Student: How does a binder grip a site where greasy side chains sit among acidic ones? The target is the molecular chaperone DnaJ from Bacteroidaceae, possibly just one domain.

Target sequence: MIREVKMYEAVCDRCGKSSRTKYKTRDFVDICVEVDENWVKIDNLNYCPDCYEYDKETNEYKPKKKLRNDSTGID

Starting minibinder: SSAELRKKAERFAKKLAKVGIRRAKGKDPEAARELREILKEVEKIRMSLRTLLEVIKEVMEIMKDFIDDDEKDRLEKHYNKLVNMVNN

Computed backbone of the complex, before any changes:
Amino acid sequence: MIREVKMYEAVCDRCGKSSRTKYKTRDFVDICVEVDENWVKIDNLNYCPDCYEYDKETNEYKPKKKLRNDSTGID
Amino acid sequence: SSAELRKKAERFAKKLAKVGIRRAKGKDPEAARELREILKEVEKIRMSLRTLLEVIKEVMEIMKDFIDDDEKDRLEKHYNKLVNMVNN
């Protein structure tokens, strides 16, 4: 027997990236993506590993600021 | 680093307690109240990594009747991953 199942994914609230991990329950998906892909949840928003940083001074995760434009990244 | 690992465990404990509270609401008010007290303690007290692992096990035990076998297995795998990180 083959059944269709509803799955949930996380979407990064900074860059819009979808998680690779999908899960059957809404309230577990952010646990799953943290375990499998090192995503974090900050102020009820989801961030992929490219979009957050760990602040050693405050001992907290925080979203990265807006990335510089490639055209402005010259020395 | 051990500070970052402690923070990962703290975040997991809080997230898990919040899921447990939502699942226990309307089913088991006493379990929900117990989980709310645990969440307050984790938010109020800076716990050691060992204490946080014990808290995670306690939360998993309280919420076991409100989650299915697959969800239980995923939580156990995550817990074991954290334990392995402590041992390495």
């Amino acid at each position: 027997m083959i059944r269709e199942v509803k799955m949930y994914e996380a979407v990064c609230d900074r860059c819009g990236k979808s998680s690779r991990t999908k899960y059957k329950t809404r309230d577990f998906v952010d646990i799953c993506v943290e375990v499998d892909e090192n995503w974090v949840k900050i102020d009820n928003l989801n961030y992929c590993p490219d979009c957050y940083e760990y602040d050693k001074e405050t001992n907290e995760y925080k979203p990265k600021k807006k990335l510089r434009n490639d055209s402005t990244g010259i020395d | 680093s051990s500070a970052e690992l402690r923070k990962k465990a703290e975040r997991f404990a809080k997230k898990l307690a919040k899921v447990g509270i939502r699942r226990a609401k309307g089913k088991d008010p006493e379990a929900a109240r117990e989980l709310r007290e645990i969440l307050k303690e984790v938010e109020k007290i800076r716990m050691s990594l060992r204490t946080l692992l014990e808290v995670i096990k306690e939360v998993m035990e309280i919420m076991k009747d409100f989650i299915d076998d697959d969800e239980k297995d995923r939580l156990e795998k995550h817990y074991n991953k954290l334990v392995n990180m402590v041992n390495n």

Tutor: It must cover target F28, I31 and V35 while accommodating target D27, D30, E34 and D36, here mainly with its first and fourth helices. All structures and binding outcomes are computed, with no measurement behind them.

Student: Binder E71, in helix 4, touches target Y23 and F28 and hydrogen-bonds to T25, near acidic D27. Does E71F make a stronger partner?

Tutor: No, a weaker one is predicted. The ring meets target F28 and I31 but loses the hydrogen bond. Glutamate's polar fit may matter more than added grease.

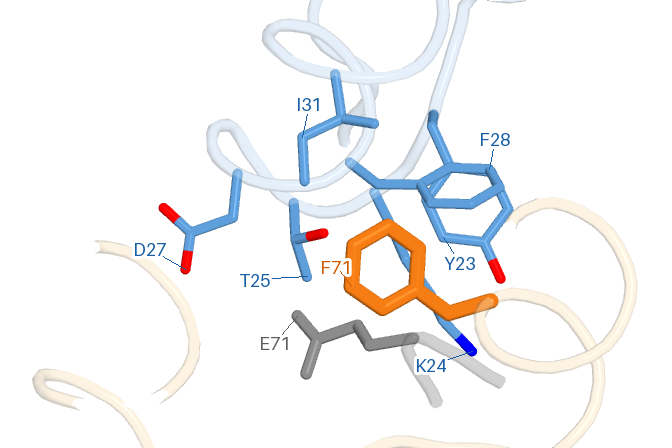
E71F near target T25, F28 and I31, with the old side chain gray, the new orange and the target blue. These views use one predicted model apiece and draw its polar contacts as dashes; a bond that most other predictions lack is treated as absent in the text.

Student: Binder H78, in helix 4, rests against target V35. Does H78M make the binder less sticky?

Tutor: No, stickier in the prediction. Methionine reaches target I31, C32 and V35; its flexible, nonpolar chain probably suits that patch. This mutant becomes the incumbent, our best so far.

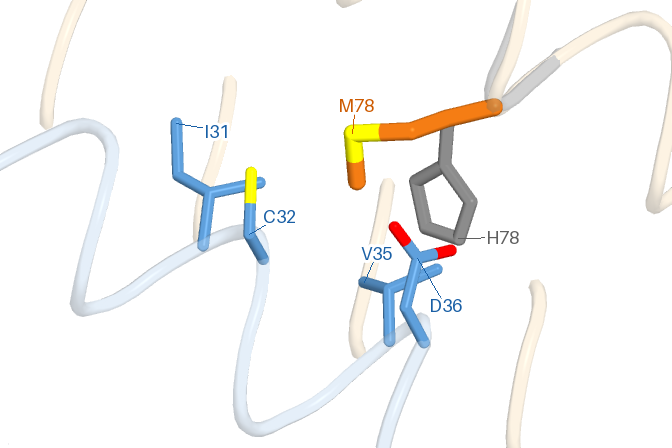
H78M beside target I31, C32 and V35.

Student: Binder R22, in helix 1, grazes target D27, and binder L75 contacts target F28. Is R22Y/L75F tighter or looser?

Tutor: Much looser, as modelled, with no reliable pose. Either ring might crowd the interface.

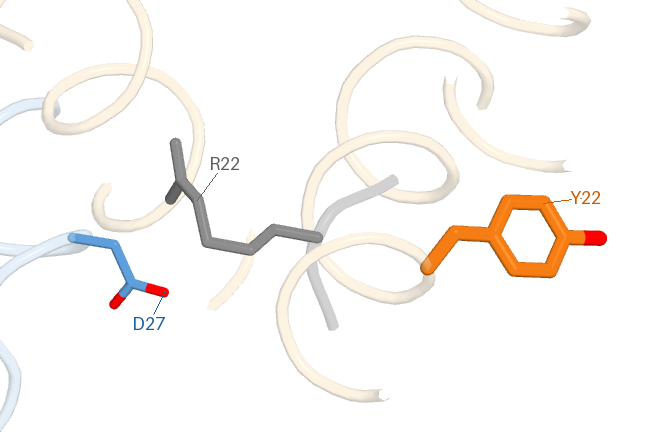
R22Y overlaid on the earlier pose, near target D27.

Student: Binder D68, in a loop, forms a salt bridge with target K24. Does binding survive R22Y/D68E intact?

Tutor: No, predicted binding weakens greatly, again without a trustworthy pose. The shared R22Y is a suspect, but never appears alone.

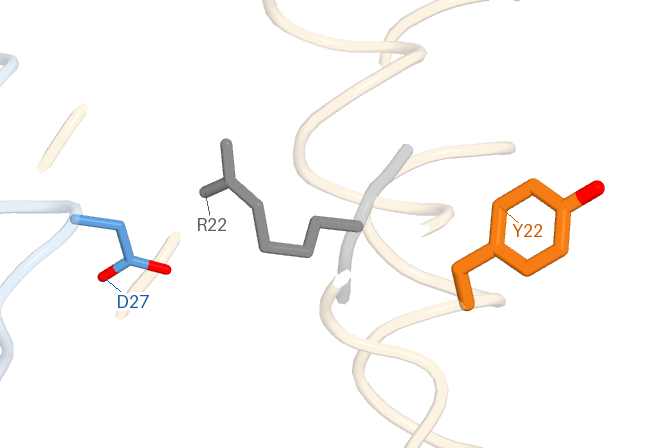
R22Y beside target D27, using the earlier pose.

Student: In helix 4, binder D70 hydrogen-bonds to target Y23, and binder K81 brushes target D36. What happens with D70K/K81I?

Tutor: Computed binding gets much weaker. K70 lies against target Y23 without hydrogen bonds, and I81 finds no lasting contact. Positive charge near target K24 may also hurt.

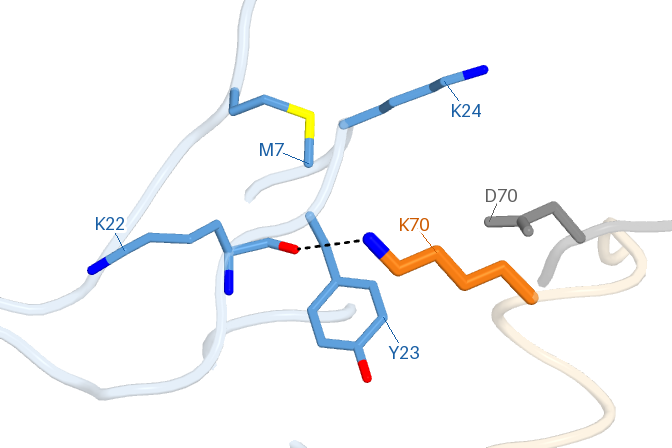
D70K near target Y23 and K24.

Student: Binder L16, in helix 1, skims target I31, while binder D68 pairs with target K24. Does L16T/D68Y make a stronger partner?

Tutor: No, the prediction is weaker. T16 still skims target I31, and Y68 touches target K24 without a salt bridge. That lost pairing could contribute.

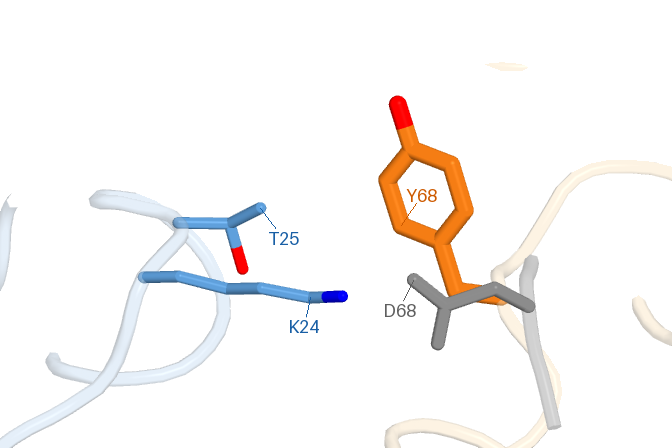
D68Y with target K24 and T25.

Student: Binder E4, in helix 1, has no persistent target contact in the incumbent. Is E4R less sticky?

Tutor: No, about equally sticky by computation. Arginine finds no stable partner either, which probably explains the indifference.

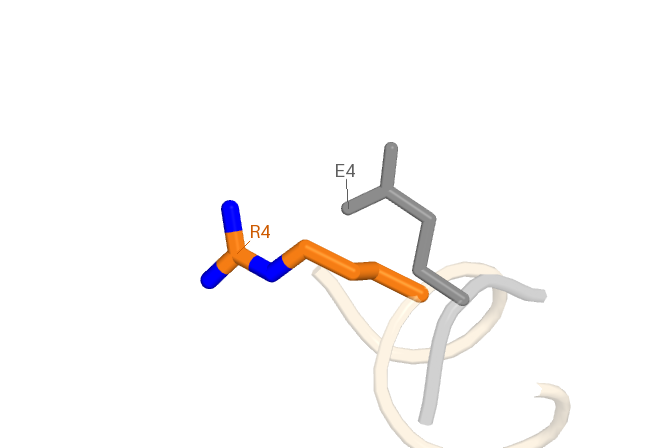
E4R, with no target residue close enough to draw.

Student: Binder R23 forms a salt bridge with target D27, and binder E71 hydrogen-bonds to target Y23 and T25. Is R23E/E71Y tighter or looser?

Tutor: Far looser, the prediction says. E23 disengages, and Y71 keeps only target F28. Both positions lose their polar partners, so either could be responsible.

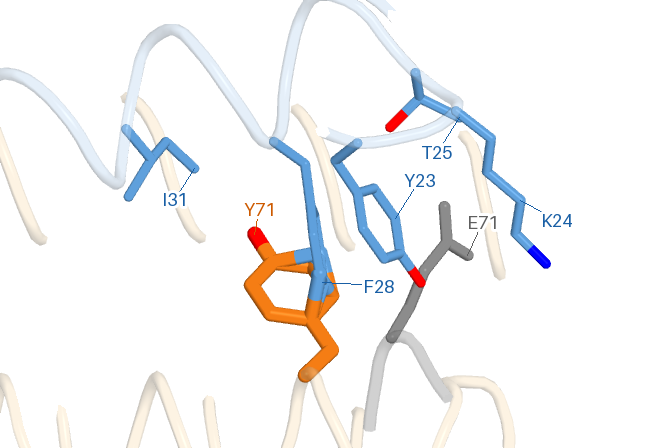
E71Y near target Y23, T25 and F28.

Student: With M78 in place, binder E71 still contacts target Y23, T25 and F28. Does binding survive E71F intact on this background?

Tutor: No, modelled binding weakens. Phenylalanine keeps a backbone hydrogen bond to target Y23 and touches D27, F28 and I31, but loses T25. Again, extra packing seems a poor trade.

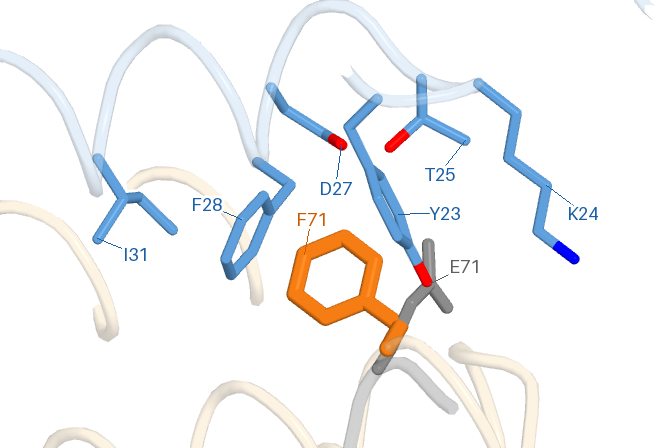
E71F among target Y23, T25, D27, F28 and I31.

Student: Binder D68 pairs with target K24, and binder M78 covers target I31, C32 and V35. What happens with D68N/M78L?

Tutor: Predicted binding gets weaker. Leucine covers the same residues, while N68 loses the salt bridge. I suspect the missing charge, though leucine's branched shape could matter too.

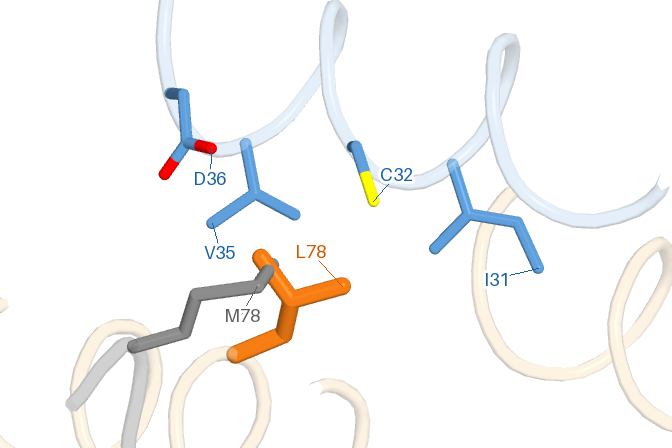
M78L beside target I31, C32 and V35.

Student: Binder D70 and E71 both hydrogen-bond to target Y23, and E71 also to target T25. Does D70N/E71A make a stronger partner?

Tutor: No, a far weaker one is expected, and no convincing pose emerges. Removing both acids may loosen the hold on this target loop.

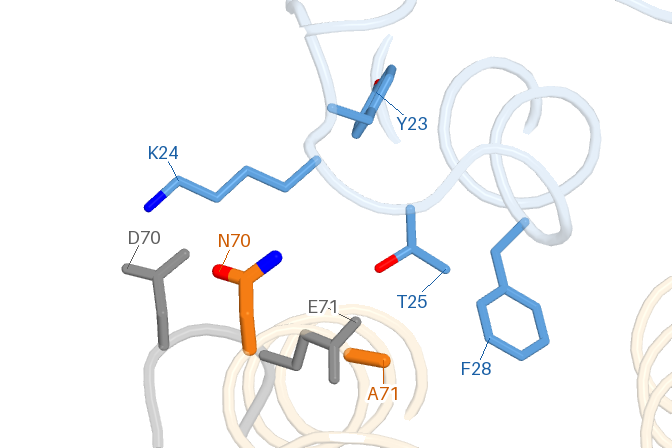
D70N/E71A near target Y23, K24 and T25.

Student: Binder E71, besides those hydrogen bonds, sits near the like charge of target D27. Is E71K less sticky?

Tutor: Yes, far less in the prediction, with no dependable pose. Glutamate's local fit apparently outweighs any repulsion from target D27.

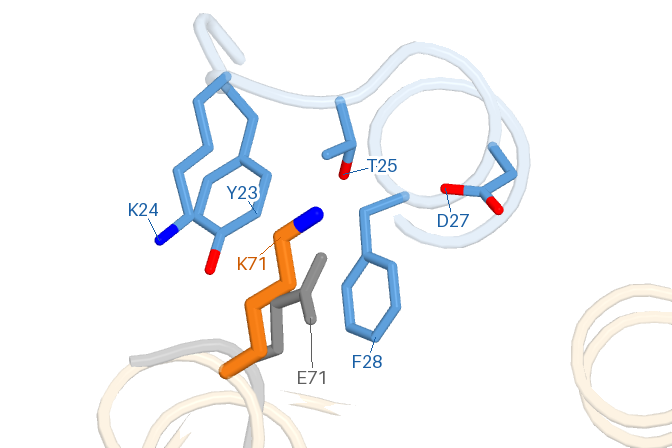
E71K overlaid on the earlier pose, near target T25 and D27.

Student: Binder E4 lacks a regular partner, and binder R74, in helix 4, leans on target C32. Is E4R/R74Q tighter or looser?

Tutor: Tighter, as computed, so both replacements enter the incumbent. Q74 retains target C32, R4 grazes target Y61, and binder K7 gains a salt bridge with target E60. Since E4R alone changes little, R74Q probably matters, perhaps jointly with it; the contacts don't clearly show why.

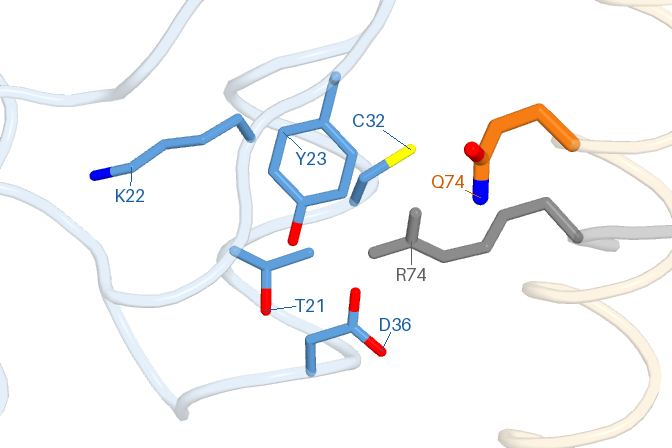
R74Q near target Y23, C32 and D36.

Student: Binder E54 and V55, in helix 3, make no sustained target contact. Does binding survive E54S/V55I intact?

Tutor: Yes, it is predicted to stay about the same, presumably because both positions remain off the interface. The incumbent stays.

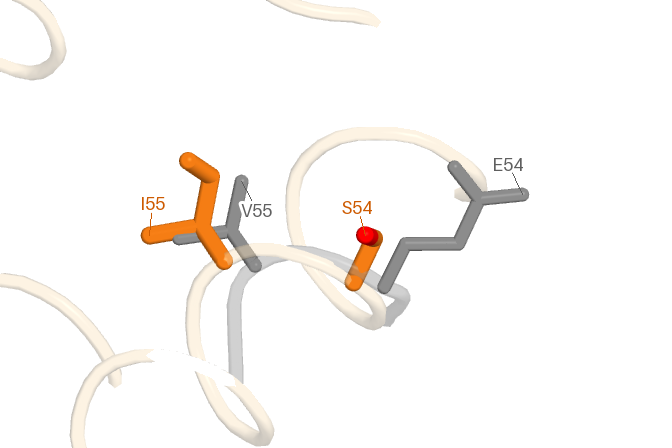
E54S/V55I, with no target residue near enough to show.

Student: Binder I67, in a loop, brushes target F28, and binder D70 now pairs with target K24. What happens with I67L/D70E?

Tutor: Modelled binding is roughly unchanged. L67 still brushes target F28 and E70 keeps the salt bridge, so the chemistry seems equivalent. Neither replacement is kept.

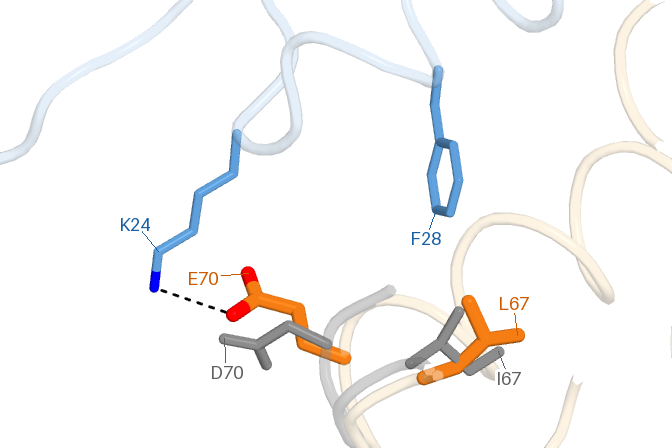
I67L/D70E with target K24 and F28.

Student: Binder R11, in helix 1, touches target Y61 and forms a salt bridge with E34; binder K64, in helix 3, has no settled target contact. Does R11M/K64E make a stronger partner?

Tutor: Yes, a stronger one is predicted, and it becomes the incumbent. M11 lies against target I31 and E34, while E64 stays off the interface. Nonpolar coverage may repay the lost salt bridge, though neither replacement is isolated.

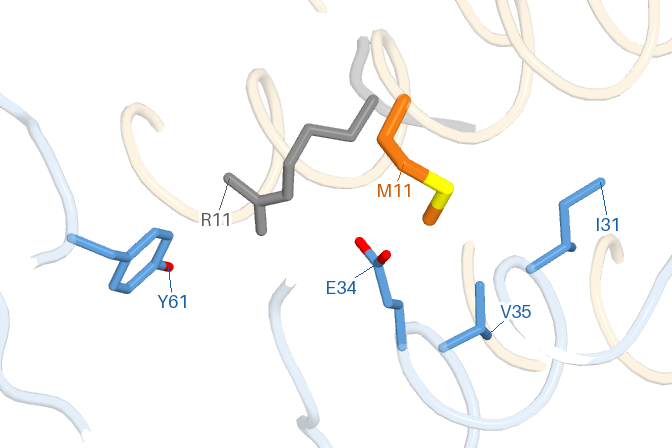
R11M near target I31, E34 and Y61.

Student: Binder K40, in helix 2, holds no target residue, while binder E71 touches target F28 and hydrogen-bonds to T25. Is K40N/E71N less sticky?

Tutor: Yes, less sticky by prediction. N40 remains unengaged, and N71 keeps both partners, so the contacts explain little. Glutamate's length or charge may matter beyond the hydrogen bond, but K40N could contribute.

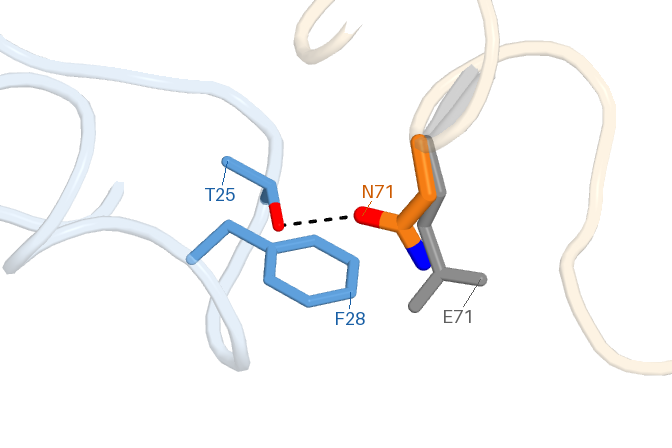
E71N beside target T25 and F28.

Student: Which design is best overall?

Tutor: The one carrying E4R/R11M/K64E/R74Q/H78M. It is predicted to bind far better than the start, with a confidently modelled interface.

Final sequence: SSARLRKKAEMFAKKLAKVGIRRAKGKDPEAARELREILKEVEKIRMSLRTLLEVIKEVMEIMEDFIDDDEKDQLEKMYNKLVNMVNN

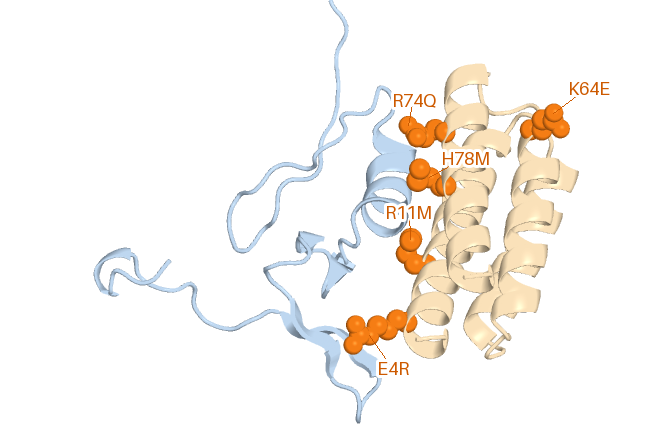
The final complex, target pale blue and binder pale orange, with changed side chains as orange spheres.

Student: What does this target want from a binder?

Tutor: The predictions favor a nonpolar center with a charged rim. Binder M78 and M11 bring flexible hydrophobic chains to target I31, C32 and V35, supported by binder F12, while binder V19 and L75 cover target F28. The clearest single gain comes from methionine at 78; neutral glutamine at 74 also appears suitable.

At the rim, they favor glutamate at binder 71, facing target T25, and acids at binder 68 and 70, near target K24. Positive binder residues meet the target's acids: K7 with E60, K15 with D30, R22 and R23 with D27, and K81 with D36.

The predictions argue against phenylalanine or lysine at binder 71. Less certainly, because the replacements come in pairs, they disfavor other substitutes there, tyrosine at 22, and stripping or reversing the charge at 23, 68 or 70.